The target is an ArnR1-like winged helix-turn-helix domain-containing protein from a Candidatus Bathyarchaeota archaeon.

Target sequence: MLSSKGKFSFQQRSRIDIIACILENSKGGSRKTKIIYKCNLSFSQFNLYRNYLAENGLLNVLELNDGAEIFEITDKGREFLKDYKRVKDALNEKRI

Starting nanobody (VHH) sequence: EVQLVESGGGLVQAGGSLRLSCVASGIDVSKQLMAWYRQPPGNERDWVATIVQDYIKYADSVKGRFTVSRDNAKNTLYLQMNSLEPEDTATYYCWDNNTDIWGQGTLVTVSS

Computed backbone of the complex, before any changes:
């Protein structure tokens, strides 16, 4: 039995919705502050999701010569987004 | 204000080449994370390539055929497209990460 909390809550984003937003906004590469802004995250939230996504191979983190970080979706992350969109379409829910 | 203007699109036979230009104003192309995207007819925009500083990355579907470059004096980003295939048919867009500004696009049609 799935949790009734949050399944039909249109007031809160699920963990999967946040992940999809981060991945969607990393398709061409992105700087941290842009993803935080686009996905309405705090710095601490982004760091948790970023570490999780990098550890699971969904997001690459590239460090440039000046120490700046670029975040970009992986092929596994693109597959996740395809599955995410298919699930959202089947439930007739708004995509992020 | 920031403006990106793509040009260089057109009709080309399969196996042919085109060079797209993206002239920028209001930003310095040498410092920005910028990308090329394309939107095939009836489909979503697909990422093509990204450039930031000396880092360049390509989508697998265009590796070895497409090359991104910059001319900092002209504040212009280029996409050299070689060995074009009908599936490369799309409207090509230039994009700047920091400002989230898109150009209006330039149509590339590859005929078989």
């Amino acid at each position: 039995m799935l949790s009734s909390k949050g399944k039909f809550s249109f007031q809160q984003r699920s963990r999967i919705d946040i992940i999809a937003c981060i991945l969607e906004n990393s398709k061409g590469g992105s700087r941290k502050t842009k993803i935080i802004y686009k996905c309405n995250l705090s710095f601490s939230q982004f760091n948790l999701y970023r570490n999780y996504l990098a550890e699971n191979g969904l997001l690459n983190v590239l460090e440039l010569n000046d120490g700046a970080e670029i975040f970009e979706i992986t092929d596994k992350g693109r597959e996740f987004l395809k599955d995410y969109k298919r699930v959202k379409d089947a439930l007739n829910e708004k995509r992020i | 204000e920031v403006q990106l203007v793509e040009s260089g699109g057109g009709l080309v036979q399969a196996g042919g080449s085109l060079r797209l230009s993206c002239v920028a104003s209001g930003i310095d192309v040498s410092k920005q994370l910028m990308a090329w995207y394309r939107q095939p007819p009836g489909n979503e925009r697909d990422w093509v390539a990204t450039i930031v500083q000396d880092y360049i990355k390509y989508a697998d579907s265009v590796k070895g055929r497409f090359t991104v470059s910059r001319d900092n004096a002209k504040n212009t980003l280029y996409l050299q497209m070689n060995s074009l295939e009908p599936e490369d048919t799309a409207t090509y867009y230039c994009w700047d990460n920091n400002t989230d500004i898109w150009g209006q696009g330039t149509l590339v049609t590859v005929s078989s």

The structures and effects on binding below are a prediction model's presumably reasonable guesses, and none was measured.

The first variant, Lys57Arg + Asn98Ser, was predicted to bind more tightly than the starting nanobody and became the working design. In CDR2, Lys57 had rested against target Glu72 and formed a salt bridge with it, and arginine preserved both interactions. In CDR3, residue 98 only grazed target Lys34, whether it was asparagine or serine. The visible gain lay elsewhere, with binder Tyr55 now reaching target Leu64. These contacts did not reveal which mutation mattered.

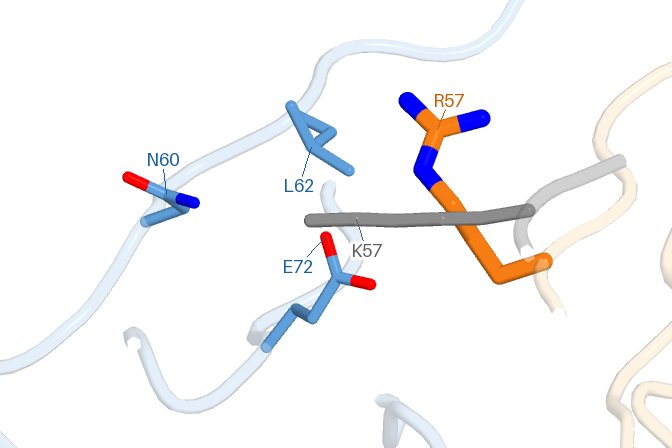
Lys57Arg is shown near target Asn60, Leu62 and Glu72, with the old side chain in gray, the new one in orange and the target's residues in blue. Throughout, dashed lines are the polar contacts of just the one model drawn; the description keeps to bonds found in a majority of the models.

With Asp100Leu, computed binding went down sharply, and the mutation was discarded. Asp100 in CDR3 had lain against target Lys34 and made salt bridges with both Lys34 and Lys38, which sit a turn apart on a target helix. The leucine variant could not be placed reliably on the target. Leucine is close to aspartate in size but has no charge, so the likely cost was leaving those lysines without an acidic partner.

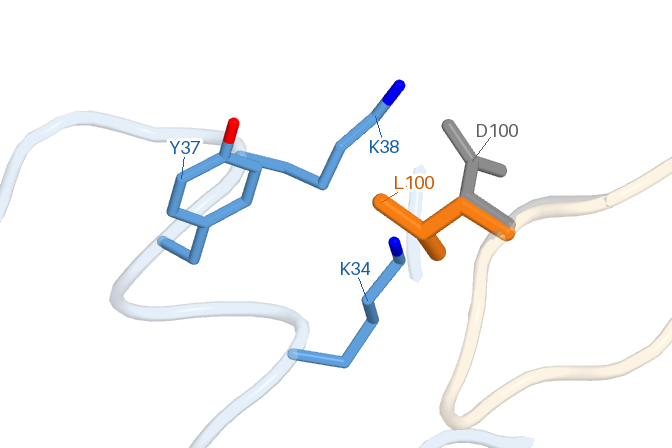
Asp100Leu is overlaid on the working design's pose beside target Lys34, Tyr37 and Lys38.

Leu33Pro + Ser98Asn was predicted to be strongly deleterious and was not kept. Leu33 in CDR1 had nestled against target Gly29, Ser30 and Ile70, whereas binder Ser98 had hardly any contact. The variant gave no trustworthy binding pose to inspect. Proline would shorten the hydrophobic reach of position 33 and could distort the backbone, but the simultaneous return to Asn98 may also have contributed.

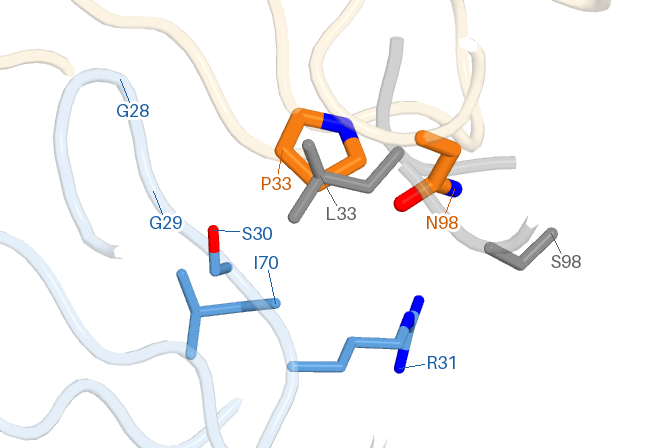
Leu33Pro + Ser98Asn is shown with target Gly28, Gly29, Ser30, Arg31 and Ile70.

Asn97Asp + Ser98Asp, both in CDR3, was predicted to bind worse, so the working design stood. Asn97 had hydrogen-bonded to target Ser30 and to the backbone of target Arg31, while its own backbone bonded to target Lys34. Asp97 lost these bonds and merely leaned on Lys34. Binder Asp98 gained a salt bridge to target Arg31, which evidently did not compensate. Asparagine's side chain can donate hydrogen bonds and charged aspartate's cannot, a plausible reason for the loss, although neither mutation was tried alone.

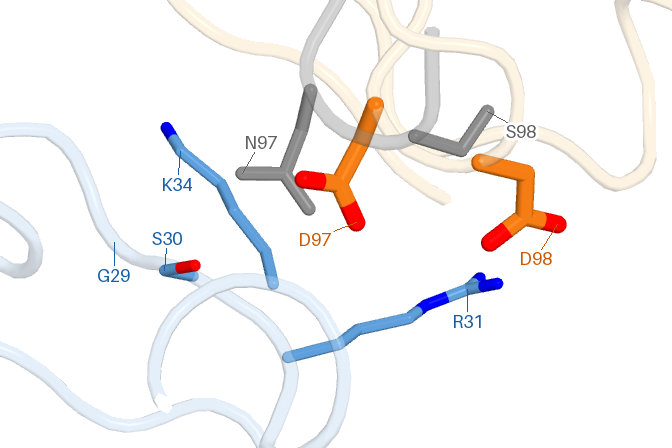
Asn97Asp + Ser98Asp appears alongside target Gly29, Ser30, Arg31 and Lys34.

The reversion Arg57Lys was predicted to be neutral, and the working design retained arginine. Either side chain formed the salt bridge with target Glu72. The contact between binder Tyr55 and target Leu64 disappeared at no apparent cost. Because this variant differed from the starting nanobody only by Asn98Ser, it suggested that the serine accounted for much of the earlier gain, though the contacts did not show why.

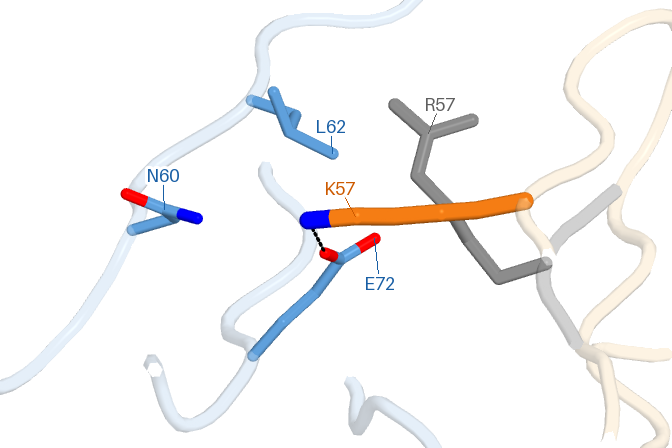
Arg57Lys is shown next to target Asn60, Leu62 and Glu72.

Leu33Phe was predicted to impair binding severely and was rejected. Where leucine had fitted against target Gly29, Ser30 and Ile70, phenylalanine left the model unable to settle on a complex. Both residues are hydrophobic, so this single mutation pointed to shape. A rigid ring is probably too bulky for a position that lies so close to the target loop.

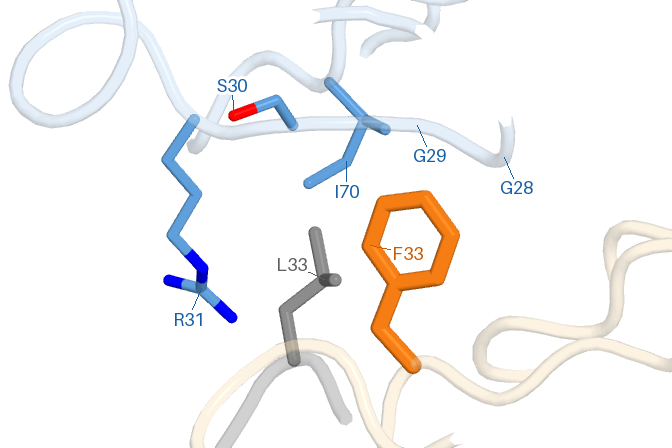
Leu33Phe is drawn with the target loop from Gly28 to Arg31 and target Ile70.

Computed binding also fell steeply with Asn97Phe, which was dropped. Asparagine had hydrogen-bonded to target Ser30 and the backbone of target Arg31, and the variant had no dependable pose. A phenyl ring cannot make those bonds, and it may also have crowded the loop and shielded its polar groups from water.

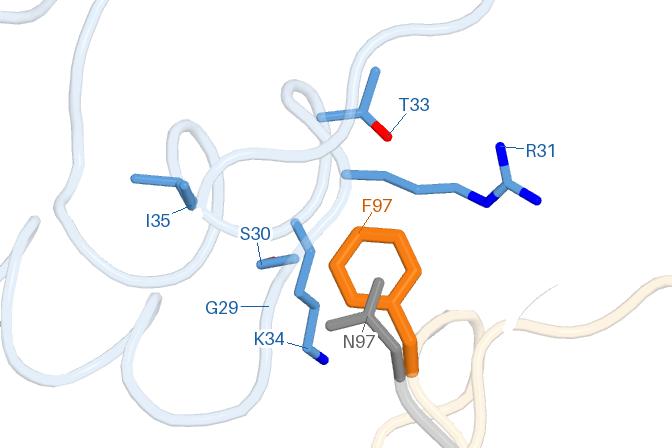
Asn97Phe is superimposed on the working design's pose near target Ser30, Arg31, Thr33 and Lys34.

Leu33Tyr + Thr50Ser was predicted to bind much more weakly, leaving the working design unchanged. Both binder positions had addressed the same target loop, Leu33 by touching Gly29 and Ser30, and Thr50 in CDR2 by hydrogen-bonding to the Gly28 backbone. The new complex was too uncertain to read contacts from. Serine keeps a hydroxyl, while tyrosine repeats the aromatic bulk of Leu33Phe, so position 33 was the likelier cause. The effect of Thr50Ser alone remained unknown.

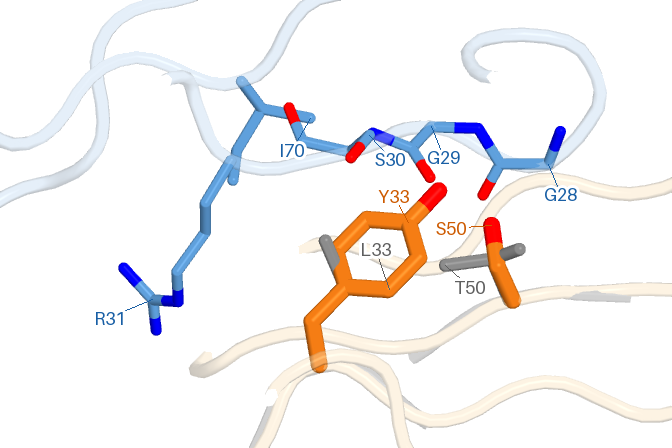
Leu33Tyr + Thr50Ser is laid over the working design's pose with target Gly28, Gly29, Ser30, Arg31 and Ile70.

Asp100Ser lowered computed binding and was not adopted. Serine made a hydrogen bond to target Lys34 in place of aspartate's salt bridges to target Lys34 and Lys38. The predicted penalty was smaller than with leucine, consistent with a small polar group recovering part of the interaction while a negative charge suits the lysines better.

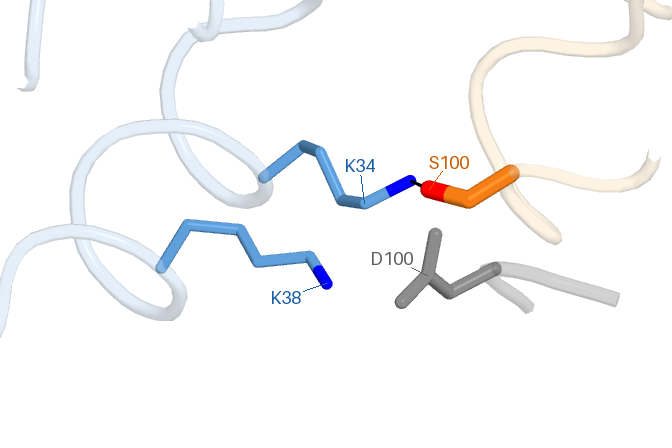
Asp100Ser is shown beside target Lys34 and Lys38.

Tyr55Lys in CDR2 was predicted to improve binding and was carried into the working design. Tyrosine had covered target Leu62 and Leu64 and hydrogen-bonded to target Glu72, whereas lysine kept only the Leu64 contact. Elsewhere, the backbone of binder Ser98 gained a hydrogen bond to target Lys34, and binder Asp100 stopped packing against that lysine. The contacts alone did not explain the gain. Lysine's methylene chain can lie along a leucine, and its charge may suit a target surface that includes Glu63, Asp66 and Glu72.

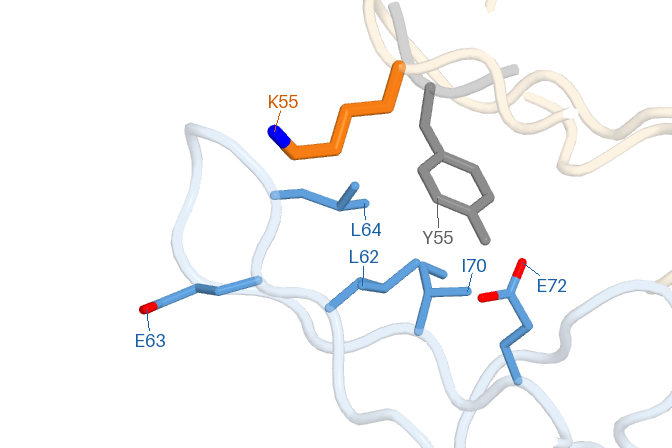
Tyr55Lys appears with target Leu62, Glu63, Leu64, Ile70 and Glu72.

Ser98Glu left computed binding essentially unchanged, so serine stayed. Both residues hydrogen-bonded to target Lys34 through their own backbone, which probably explains why the swap was tolerated. Glutamate formed no salt bridge, despite the basic residues on this part of the target.

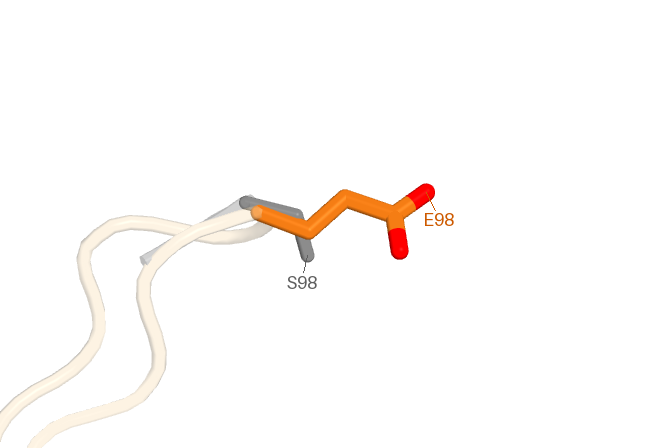
Ser98Glu is shown on its own, with no target residue near enough to draw.

Computed binding went up with Lys31Thr + Met34Ile, and this CDR1 pair joined the working design. Binder Lys31 had by then been only brushing target Arg31, and Thr31 restored a backbone hydrogen bond to it that the starting nanobody had made. Binder residue 34 had no consistent target contact before or after, while binder Asp100 settled back against target Lys34. Removing a positive charge near an arginine may have helped, or isoleucine may have supported the loop from within the nanobody. The two effects were not separated.

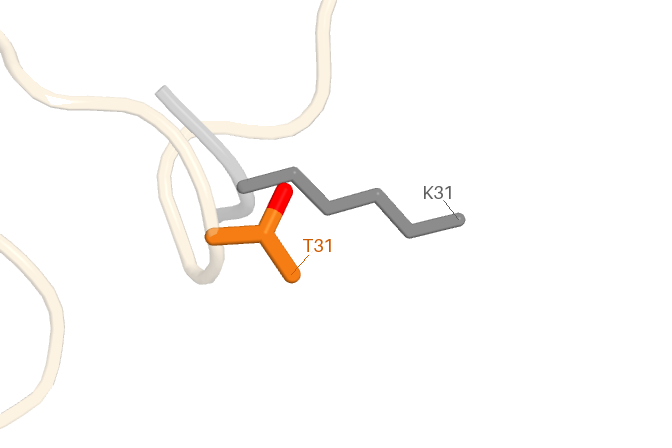
Lys31Thr is shown without target residues, none being close enough to draw.

Gln53Leu + Ser98Glu was predicted to bind about as well as the working design and was not taken forward. Gln53 in CDR2 had touched target Leu64 and hydrogen-bonded to target Asp66. Leucine lay against both but gave up the bond, while neighbouring binder Asp54 gained contact with target Asn65 and a hydrogen bond to its backbone. Binder Glu98 kept the backbone bond to target Lys34. Since Ser98Glu had been neutral alone, the changes around position 53 looked like an even trade.

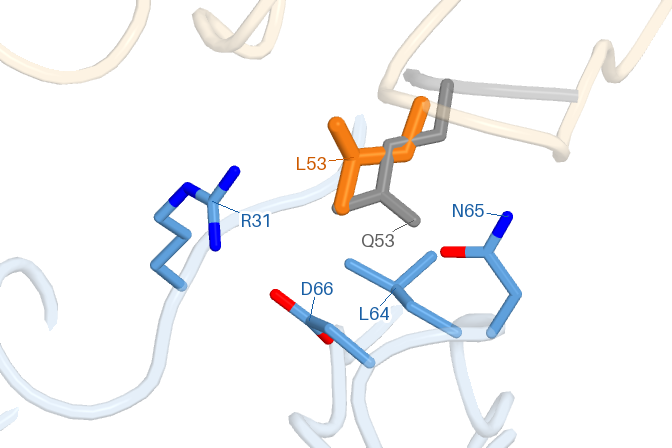
Gln53Leu is drawn with target Arg31, Leu64, Asn65 and Asp66.

Thr31Tyr + Lys55Arg was predicted to be deleterious, and neither mutation was kept. Binder Tyr31 preserved the backbone hydrogen bond to target Arg31 and added packing against it. Binder Arg55 rested on target Leu62, where lysine had rested on target Leu64. Losing the Leu64 contact or accommodating the larger tyrosine could have been responsible. In either case, extra contact at one position and conserved charge at the other were not enough.

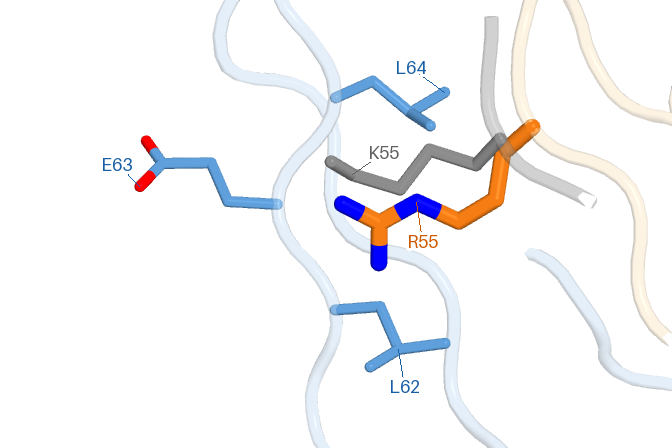
Lys55Arg is shown by target Leu62, Glu63 and Leu64.

Asp100Tyr was predicted to bind far worse and was set aside. In the working design, Asp100 lay against target Lys34 and formed a salt bridge with target Lys38. With tyrosine, no credible pose emerged. Taken with the leucine and serine variants, this suggested that losing the charge was costly, and more so when the replacement was large or hydrophobic.

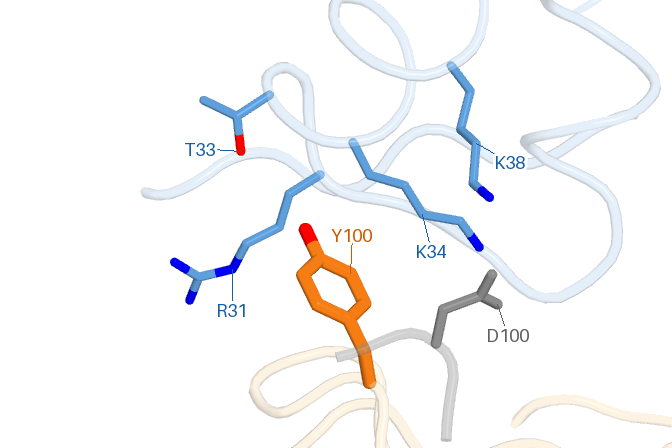
Asp100Tyr is overlaid on the working design's pose with target Arg31, Thr33, Lys34 and Lys38.

Asn97Trp caused a large drop in computed binding and was rejected. Asparagine had sat against target Ser30 and Lys34, hydrogen-bonding to Ser30 and the Arg31 backbone, whereas the tryptophan variant could not be positioned with any certainty. Tryptophan does have a hydrogen-bond donor, but its broad ring probably could not present it in the space that a small amide had occupied.

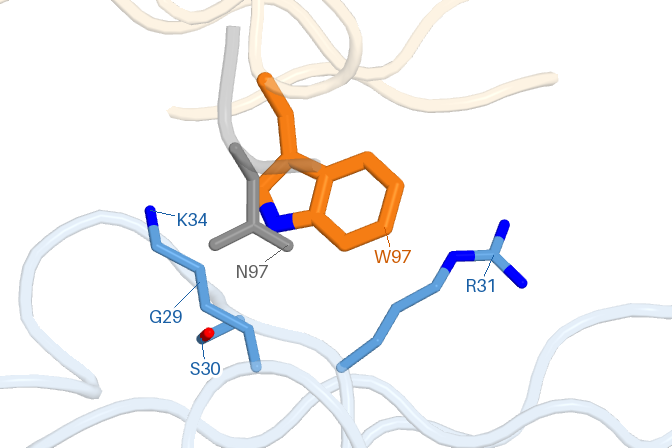
Asn97Trp is placed on the working design's pose near target Gly29, Ser30, Arg31 and Lys34.

The best design overall was therefore Lys31Thr + Met34Ile + Tyr55Lys + Lys57Arg + Asn98Ser. It was predicted to bind far better than the starting nanobody, and its interface was modelled with confidence.

Final sequence: EVQLVESGGGLVQAGGSLRLSCVASGIDVSTQLIAWYRQPPGNERDWVATIVQDKIRYADSVKGRFTVSRDNAKNTLYLQMNSLEPEDTATYYCWDNSTDIWGQGTLVTVSS

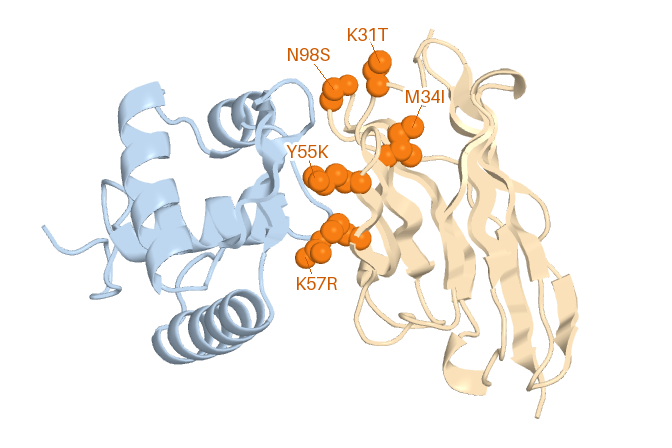
The whole final complex is shown with the target in pale blue, the binder in pale orange and the side chains that differ from the start as orange spheres.

For this target, the predictions favor a close fit to the loop from Gly28 to Arg31 and a negative charge facing the helix that carries Lys34 and Lys38. On the binder, that means leucine at 33 against the loop and target Ile70, asparagine at 97 to hydrogen-bond with target Ser30 and the Arg31 backbone, and aspartate at 100 for the lysines. Binder Tyr37, Trp47 and Thr50 also held target Gly28 in the final model, although their individual contributions were not tested.

Along the target's strands, the predictions favor lysine over tyrosine at binder position 55, next to target Leu64, and accept either arginine or lysine at 57, opposite target Glu72. Elsewhere in the binder, they favor Thr31 and Ile34 as a pair, and allow glutamine or leucine at 53 and serine or glutamate at 98. They argue against the combinations Asn97Asp + Ser98Asp and Thr31Tyr + Lys55Arg, and probably against proline at 33. The clearest things to avoid are aromatic side chains at 33 or 97 and uncharged ones at 100, especially if bulky or hydrophobic.